Designing a minibinder against TonB

The target is protein TonB from Proteus myxofaciens: MGCTHQTTQNTTLEGAINNDNALPLKRPKAIVQPLPGYPVKAYFQKIEGSLNIKFDIDEKGMTQNIRIKESPLIDIFGLEVIKTIEKWRYEPGEPVKDHIVIIEFNMRK

The starting minibinder is: QPPDSYTQIIRLYDPKTVKLPDEDGNEKEYFKMYHNGEIIYVPVDEAEYYDGAYYEPYDYEIEEQ

The two are predicted to dock like this:
């Protein structure tokens, strides 16, 4: 009798999680999230403020389409923030569109 | 009740210095800076004169909304 029985799990989660376009309730989970530095010019000129940044997280957990809400602070903080967010990595398989991060630069502890 | 969307707030505070010996062996304070793709250490009293260089903040808070 040469039949070999192989059990395949048809209930794996891979097949059940293929449509994420309408899943807004799960908080994105960063696994690598280095933080921006305080720009030298801003630090010594005592410039504080925040930027509102929006980006997508793709299937691989990488940041995409980084956008900063219009602000006069983009000239001094924007480059550092964009370079930093490009290094962020999120949990794979949990894509998100229009994720919002606010980064505040403060001079006090 | 969960919110309709989530926002992460990252609050960065004064960058911290590190103490390193100078050429005479005395402790001196330095900022850790990112300059032209490399990390360098610059004395605090010279740091103001670096254009385009950035410190890493070491104190921060993260808030989820």
């Amino acid at each position: 009798m040469g039949c070999t029985h192989q059990t395949t799990q048809n209930t794996t989660l891979e097949g059940a999680i293929n449509n994420d376009n309408a899943l807004p309730l799960k908080r994105p989970k960063a696994i690598v999230q280095p933080l921006p530095g305080y720009p030298v010019k801003a630090y010594f000129q005592k410039i504080e403020g925040s930027l509102n940044i929006k980006f997508d997280i793709d299937e691989k957990g990488m940041t995409q389409n980084i956008r900063i809400k219009e602000s006069p602070l983009i000239d001094i903080f924007g480059l550092e923030v964009i370079k930093t967010i490009e290094k962020w990595r999120y949990e794979p398989g949990e894509p998100v569109k229009d994720h919002i991060v606010i980064i505040e630069f403060n001079m006090r502890k | 009740q969960p919110p309709d969307s989530y926002t992460q707030i990252i609050r960065l505070y004064d960058p911290k210095t590190v103490k390193l010996p100078d050429e005479d062996g005395n402790e001196k304070e330095y900022f850790k800076m990112y300059h032209n793709g490399e990390i360098i250490y610059v004395p605090v009293d010279e740091a103001e004169y670096y254009d385009g260089a950035y410190y890493e903040p070491y104190d921060y808070e993260i808030e989820e909304q």

All structures here are computer models, and every effect on binding is predicted from those models rather than measured.

What happens when the starting binder receives P2K, Y13F, E48R and D59E? Predicted binding is essentially unchanged. The binder's Phe13 touches the target's Asn106 and Arg108 as tyrosine did, and its Arg48 stays against the target's Phe44. Glu59 adds a salt bridge to the target's Arg108, while Lys2 finds no lasting partner. With no net benefit, the starting design remains the reference, the best design so far and the base for further mutations.

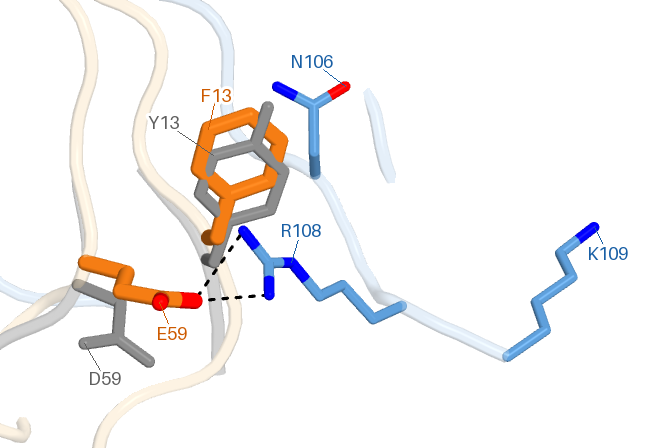
Y13F and D59E near the target's Asn106, Arg108 and Lys109, with old side chains gray, new ones orange and target residues blue. Here and below, any dashes link polar atoms that lie close in one sampled model; the text follows the consensus of the predictions, so the two can differ.

How do the loop mutations Y13P and A53V fare? They bring a large predicted loss. The complex cannot be modelled reliably, so the new contacts are unknown. In the reference, binder Tyr13 lies against target Asn106 and Arg108, and binder Ala53 forms a backbone hydrogen bond with target Val40. Proline or branched valine might distort these loops, but either could be responsible.

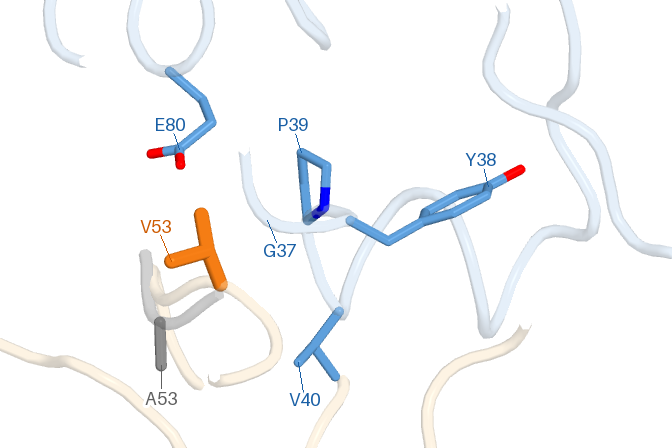
A53V beside the target's Pro39 and Val40.

What about A47Y and E48M in the binder's helix? This pair is predicted to destabilize the complex. Both original residues touch the target's Phe44, whereas neither replacement keeps a consistent target contact. The bulkier pair may not fit against that ring, despite being more hydrophobic.

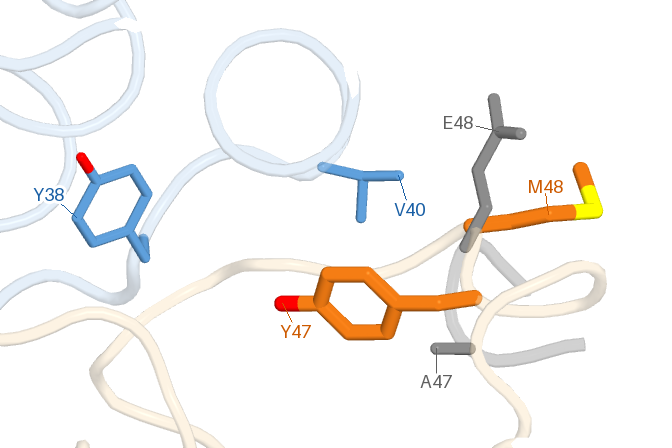
A47Y and E48M with the target's Tyr38 and Val40, the old binder overlaid on the new pose.

How does the binder respond to D14K and Y55F, both in loops? The predicted gain is large, and this design becomes the reference. Binder Phe55 keeps tyrosine's backbone hydrogen bond to target Tyr38 and its contacts with Val40 and Tyr43, and now also packs against Tyr38. A ring without a hydroxyl may suit this largely hydrophobic patch. Binder Asp14 only grazed the target's Asn106 to Arg108, and Lys14 has no stable contact here, but the two mutations cannot be credited separately.

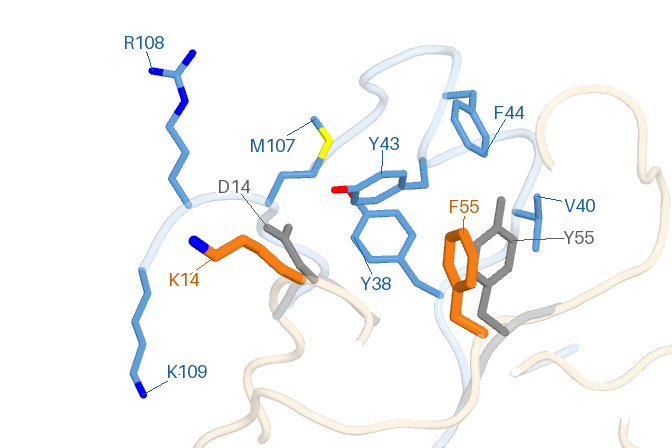
Y55F and D14K with the target's Tyr38, Val40, Tyr43 and Met107.

What does Y6F do in the binder's N-terminal loop? Its predicted effect is neutral, and the reference stands. The ring still rests on the target's Leu25 through Pro28, but the hydrogen bond to the Leu25 backbone disappears. That bond apparently contributes little.

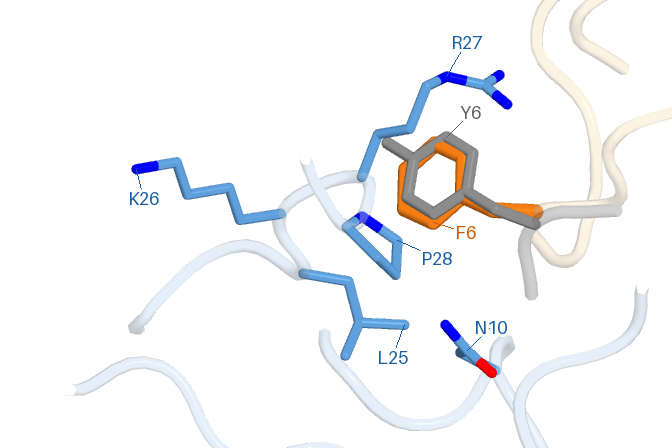
Y6F beside the target's Leu25, Lys26, Arg27 and Pro28.

What follows from combining F31M, D51Q, A53R and F55L? Predicted binding is much weaker. Binder Leu55 keeps its backbone bond to target Tyr38 but stops packing against it, and binder Arg53 likewise keeps its bond to target Val40 but loses the packing. Met31 reaches the target's Tyr43 as well as Phe44, while Gln51 remains peripheral. Poorer packing around the target's Tyr38 and Val40 is a plausible cause, though no mutation is isolated.

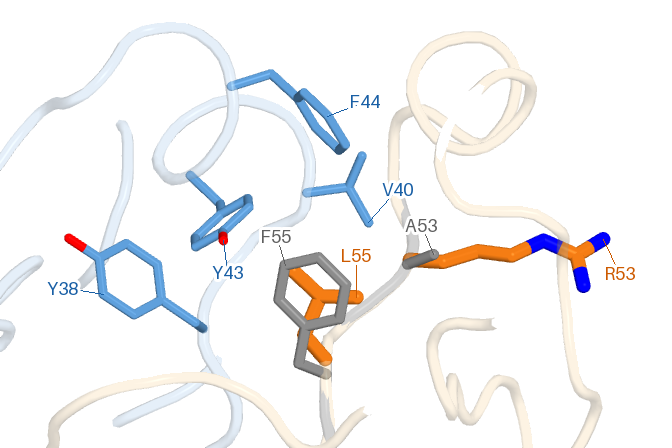
F55L and A53R with the target's Tyr38, Val40, Tyr43 and Phe44.

How does P15Y, a single loop mutation, turn out? It is expected to reduce affinity. The binder's Pro15 sits against the target's Tyr43, whereas tyrosine loses that contact and merely brushes Gly37 and Tyr38. The compact proline probably fits better and may hold the loop in shape.

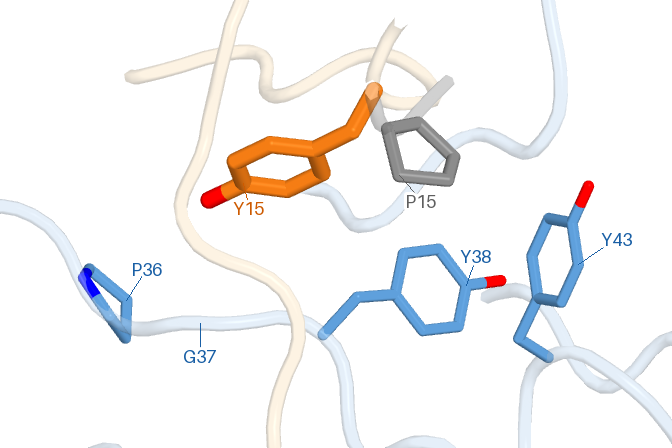
P15Y near the target's Gly37, Tyr38 and Tyr43.

What is the effect of L12I in the binder's first strand? It is predicted to stabilize the complex and is carried into the reference. Like leucine, binder Ile12 touches target Pro36 and Phe105 and forms backbone hydrogen bonds with Glu104 and Asn106. In this model it also reaches Tyr38, and binder Lys14 meets target Met107. Isoleucine branches close to the backbone and favors strand geometry, which may help it pair with the target's strand.

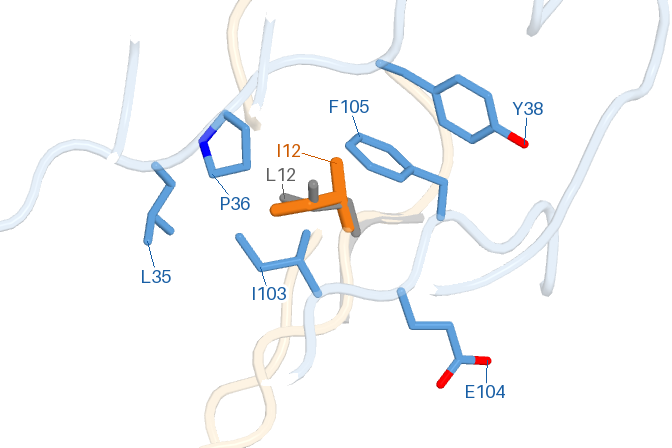
L12I among the target's Pro36, Tyr38, Glu104 and Phe105.

And K14A, in the loop after that strand? Predicted binding hardly changes, so lysine stays. Binder Ala14 keeps the contact with target Met107 and gives up one with Tyr43. The lysine's length and charge therefore seem dispensable.

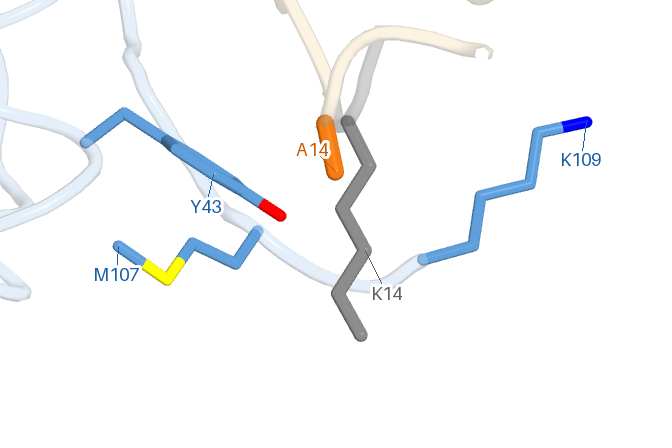
K14A near the target's Tyr43 and Met107.

What comes of R11F in the first strand? The predicted effect is strongly negative. The salt bridge from binder Arg11 to target Glu104 is lost, and the binder shifts. Phe11 now touches the target's Leu35, Pro36 and Ile103 and takes on the backbone bonds to Glu104 and Asn106 that residue 12 made. The strand appears to slip out of register, perhaps to bury the new ring.

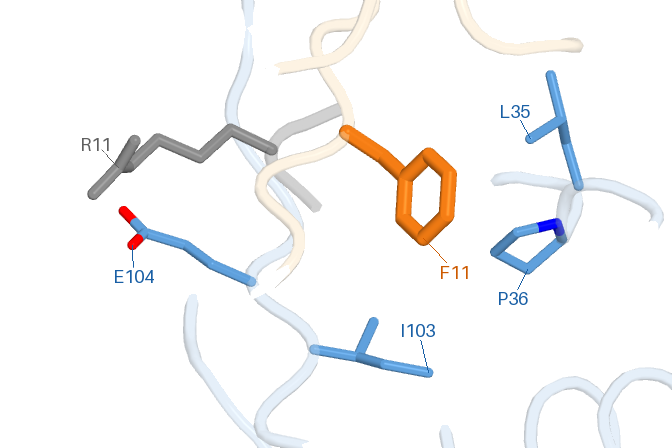
R11F with the target's Leu35, Pro36, Ile103 and Glu104, the old binder overlaid on the new pose.

How do D4S, E48K, Y54K and E56Y perform together? They are expected to enhance affinity, and all four enter the reference. Binder Lys54 keeps tyrosine's contacts with target Gly37 and Glu80 and adds a salt bridge to Glu80, although it also approaches the like-charged Lys87. The binder's Lys48 still touches the target's Phe44, while Ser4 and Tyr56 make little or no contact. The salt bridge is an attractive explanation, but it is not tested alone.

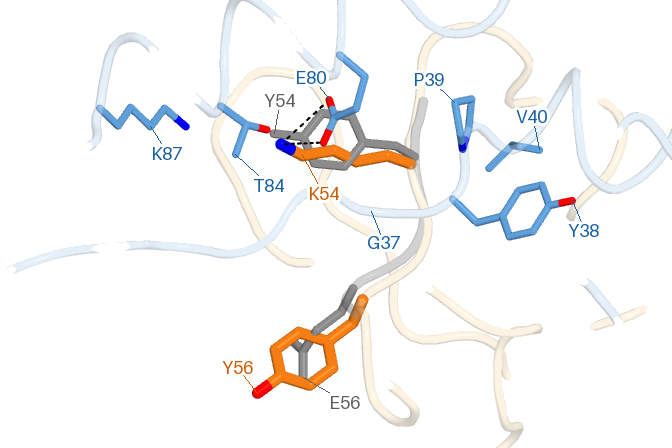
Y54K and E56Y with the target's Gly37, Glu80 and Lys87.

What happens with R11E and K14P? The pair is predicted to destabilize the complex greatly. Binder Glu11 replaces the salt bridge to target Glu104 with two neighboring negative charges, and binder Gln8 loses its backbone bond to target Ile100. Pro14 gains contacts with the target's Tyr38, Tyr43 and Arg108. Proline may share the blame, but charge repulsion fits the earlier loss on replacing Arg11.

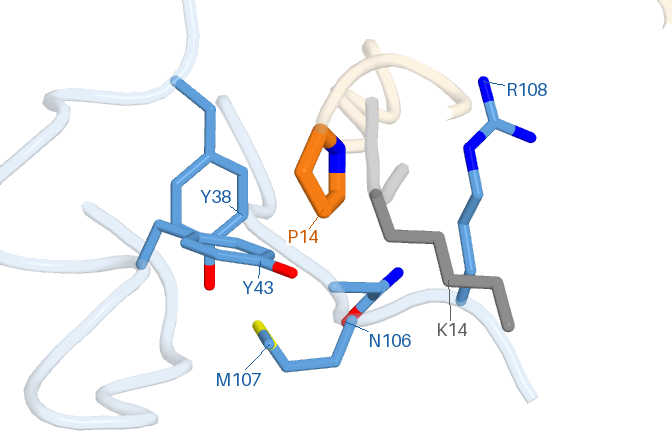
K14P among the target's Tyr38, Tyr43, Met107 and Arg108.

Where do I12R, F31L, F55L and P57M leave the binder? Predicted binding is far weaker. No trustworthy pose emerges, so only the old contacts offer clues. I12R puts a charge where the binder met the target's nonpolar Pro36 and Phe105, and F55L again removes the ring beside its Tyr38. Either could be costly, as could changing the binder's Pro57, which touched target Leu35, or its marginally contacting Phe31.

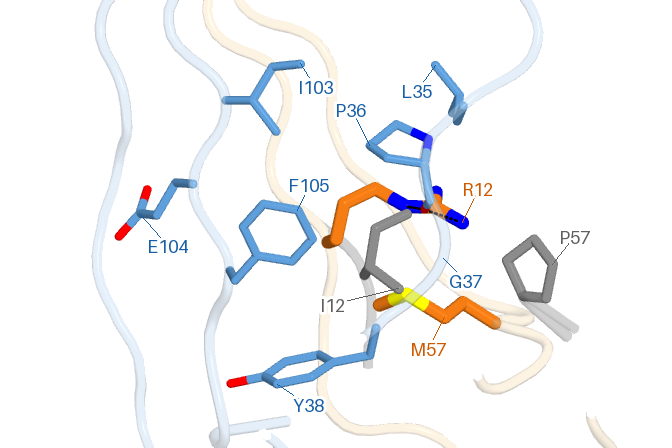
I12R and P57M near the target's Leu35, Pro36 and Phe105.

What is the result of pairing Y6I with A47M? There is a large predicted loss. Binder Ile6 trades tyrosine's hydrogen bond to target Leu25 for a backbone bond with Lys26. Binder Met47 still touches target Phe44, but the pose shifts and neighboring Lys48 loses that contact. As with A47Y, extra bulk at position 47 may be at fault, though Y6I cannot be excluded.

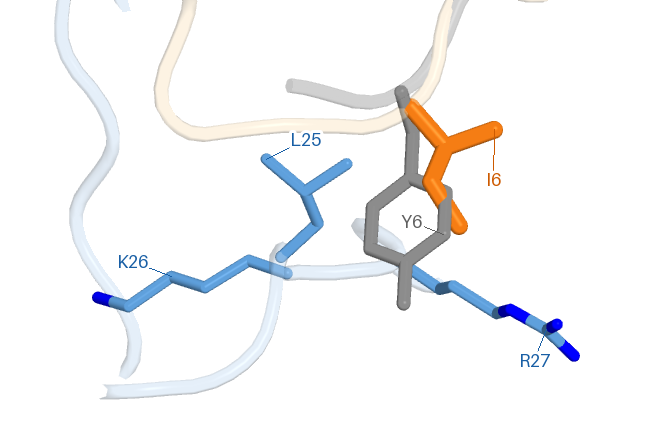
Y6I beside the target's Leu25, Lys26 and Arg27.

How do Y6T and I9F compare with the reference? Predicted binding is about equal, and neither is kept. Binder Thr6 loses the ring's packing on target Lys26 and Arg27 and the bond to Leu25, but forms hydrogen bonds with Lys26 and His99, which may compensate. Binder Phe9 covers target Ile102 as isoleucine did.

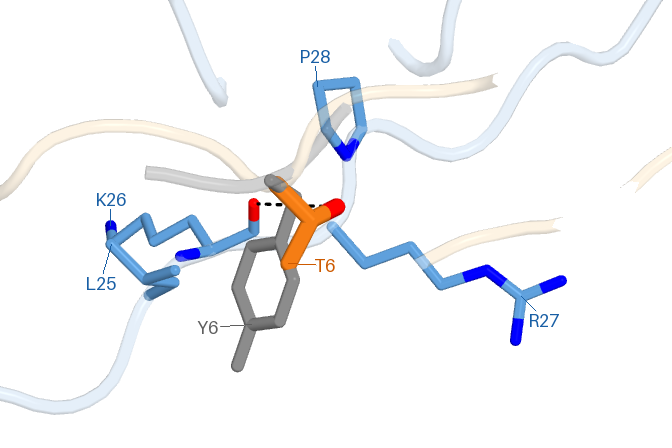
Y6T beside the target's Leu25 through Pro28.

What do the strand mutations I9R and I12L do? Their predicted effect is negative. Binder Arg9 still touches target Ile102 and adds a salt bridge to Glu104, while binder Leu12 retains the same partners as Ile12. These contacts do not explain the loss, but it agrees with the earlier predicted preference for isoleucine at position 12.

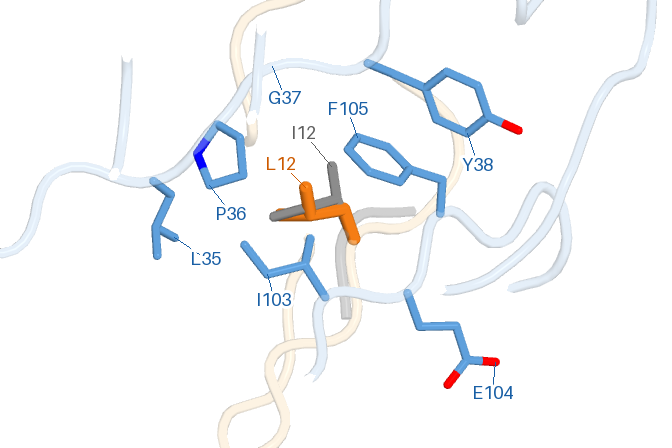
I12L among the target's Pro36, Glu104 and Phe105.

The best design overall carries D4S, L12I, D14K, E48K, Y54K, Y55F and E56Y, and its predicted binding is much stronger than that of the start. Its sequence is: QPPSSYTQIIRIYKPKTVKLPDEDGNEKEYFKMYHNGEIIYVPVDEAKYYDGAKFYPYDYEIEEQ

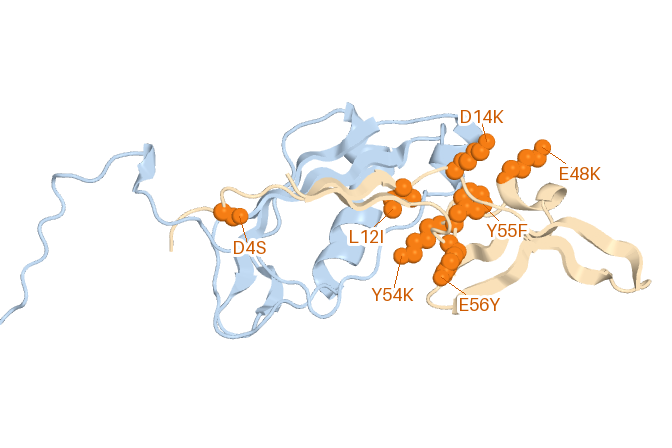
The final complex, with the target pale blue, the binder pale orange and the changed side chains as orange spheres.

What does TonB want from a binder? The predictions favor a strand, binder residues 8 to 12, paired by backbone hydrogen bonds with the target's Ile100 to Asn106. Along it, they favor hydrophobic Ile10 against the target's Leu35 and Trp88, positive Arg11 facing its Glu104, and branched Ile12 against its Pro36 and Phe105.

At the target's Tyr38, Val40, Tyr43 and Phe44, the favored binder has phenylalanine at 55, proline at 15 and small residues at 47 and 53, with Lys54 nearby facing the target's Glu80. Apart from Pro15, that evidence comes from combined mutations. Binder positions 6 and 14 accept some substitutions with little predicted change.

The predictions argue against phenylalanine or an acid at binder position 11 and tyrosine at 15. More tentatively, they disfavor a charge at 12, proline at 13, leucine at 55 and added bulk at 47 or 53. An extra salt bridge does not guarantee a predicted gain.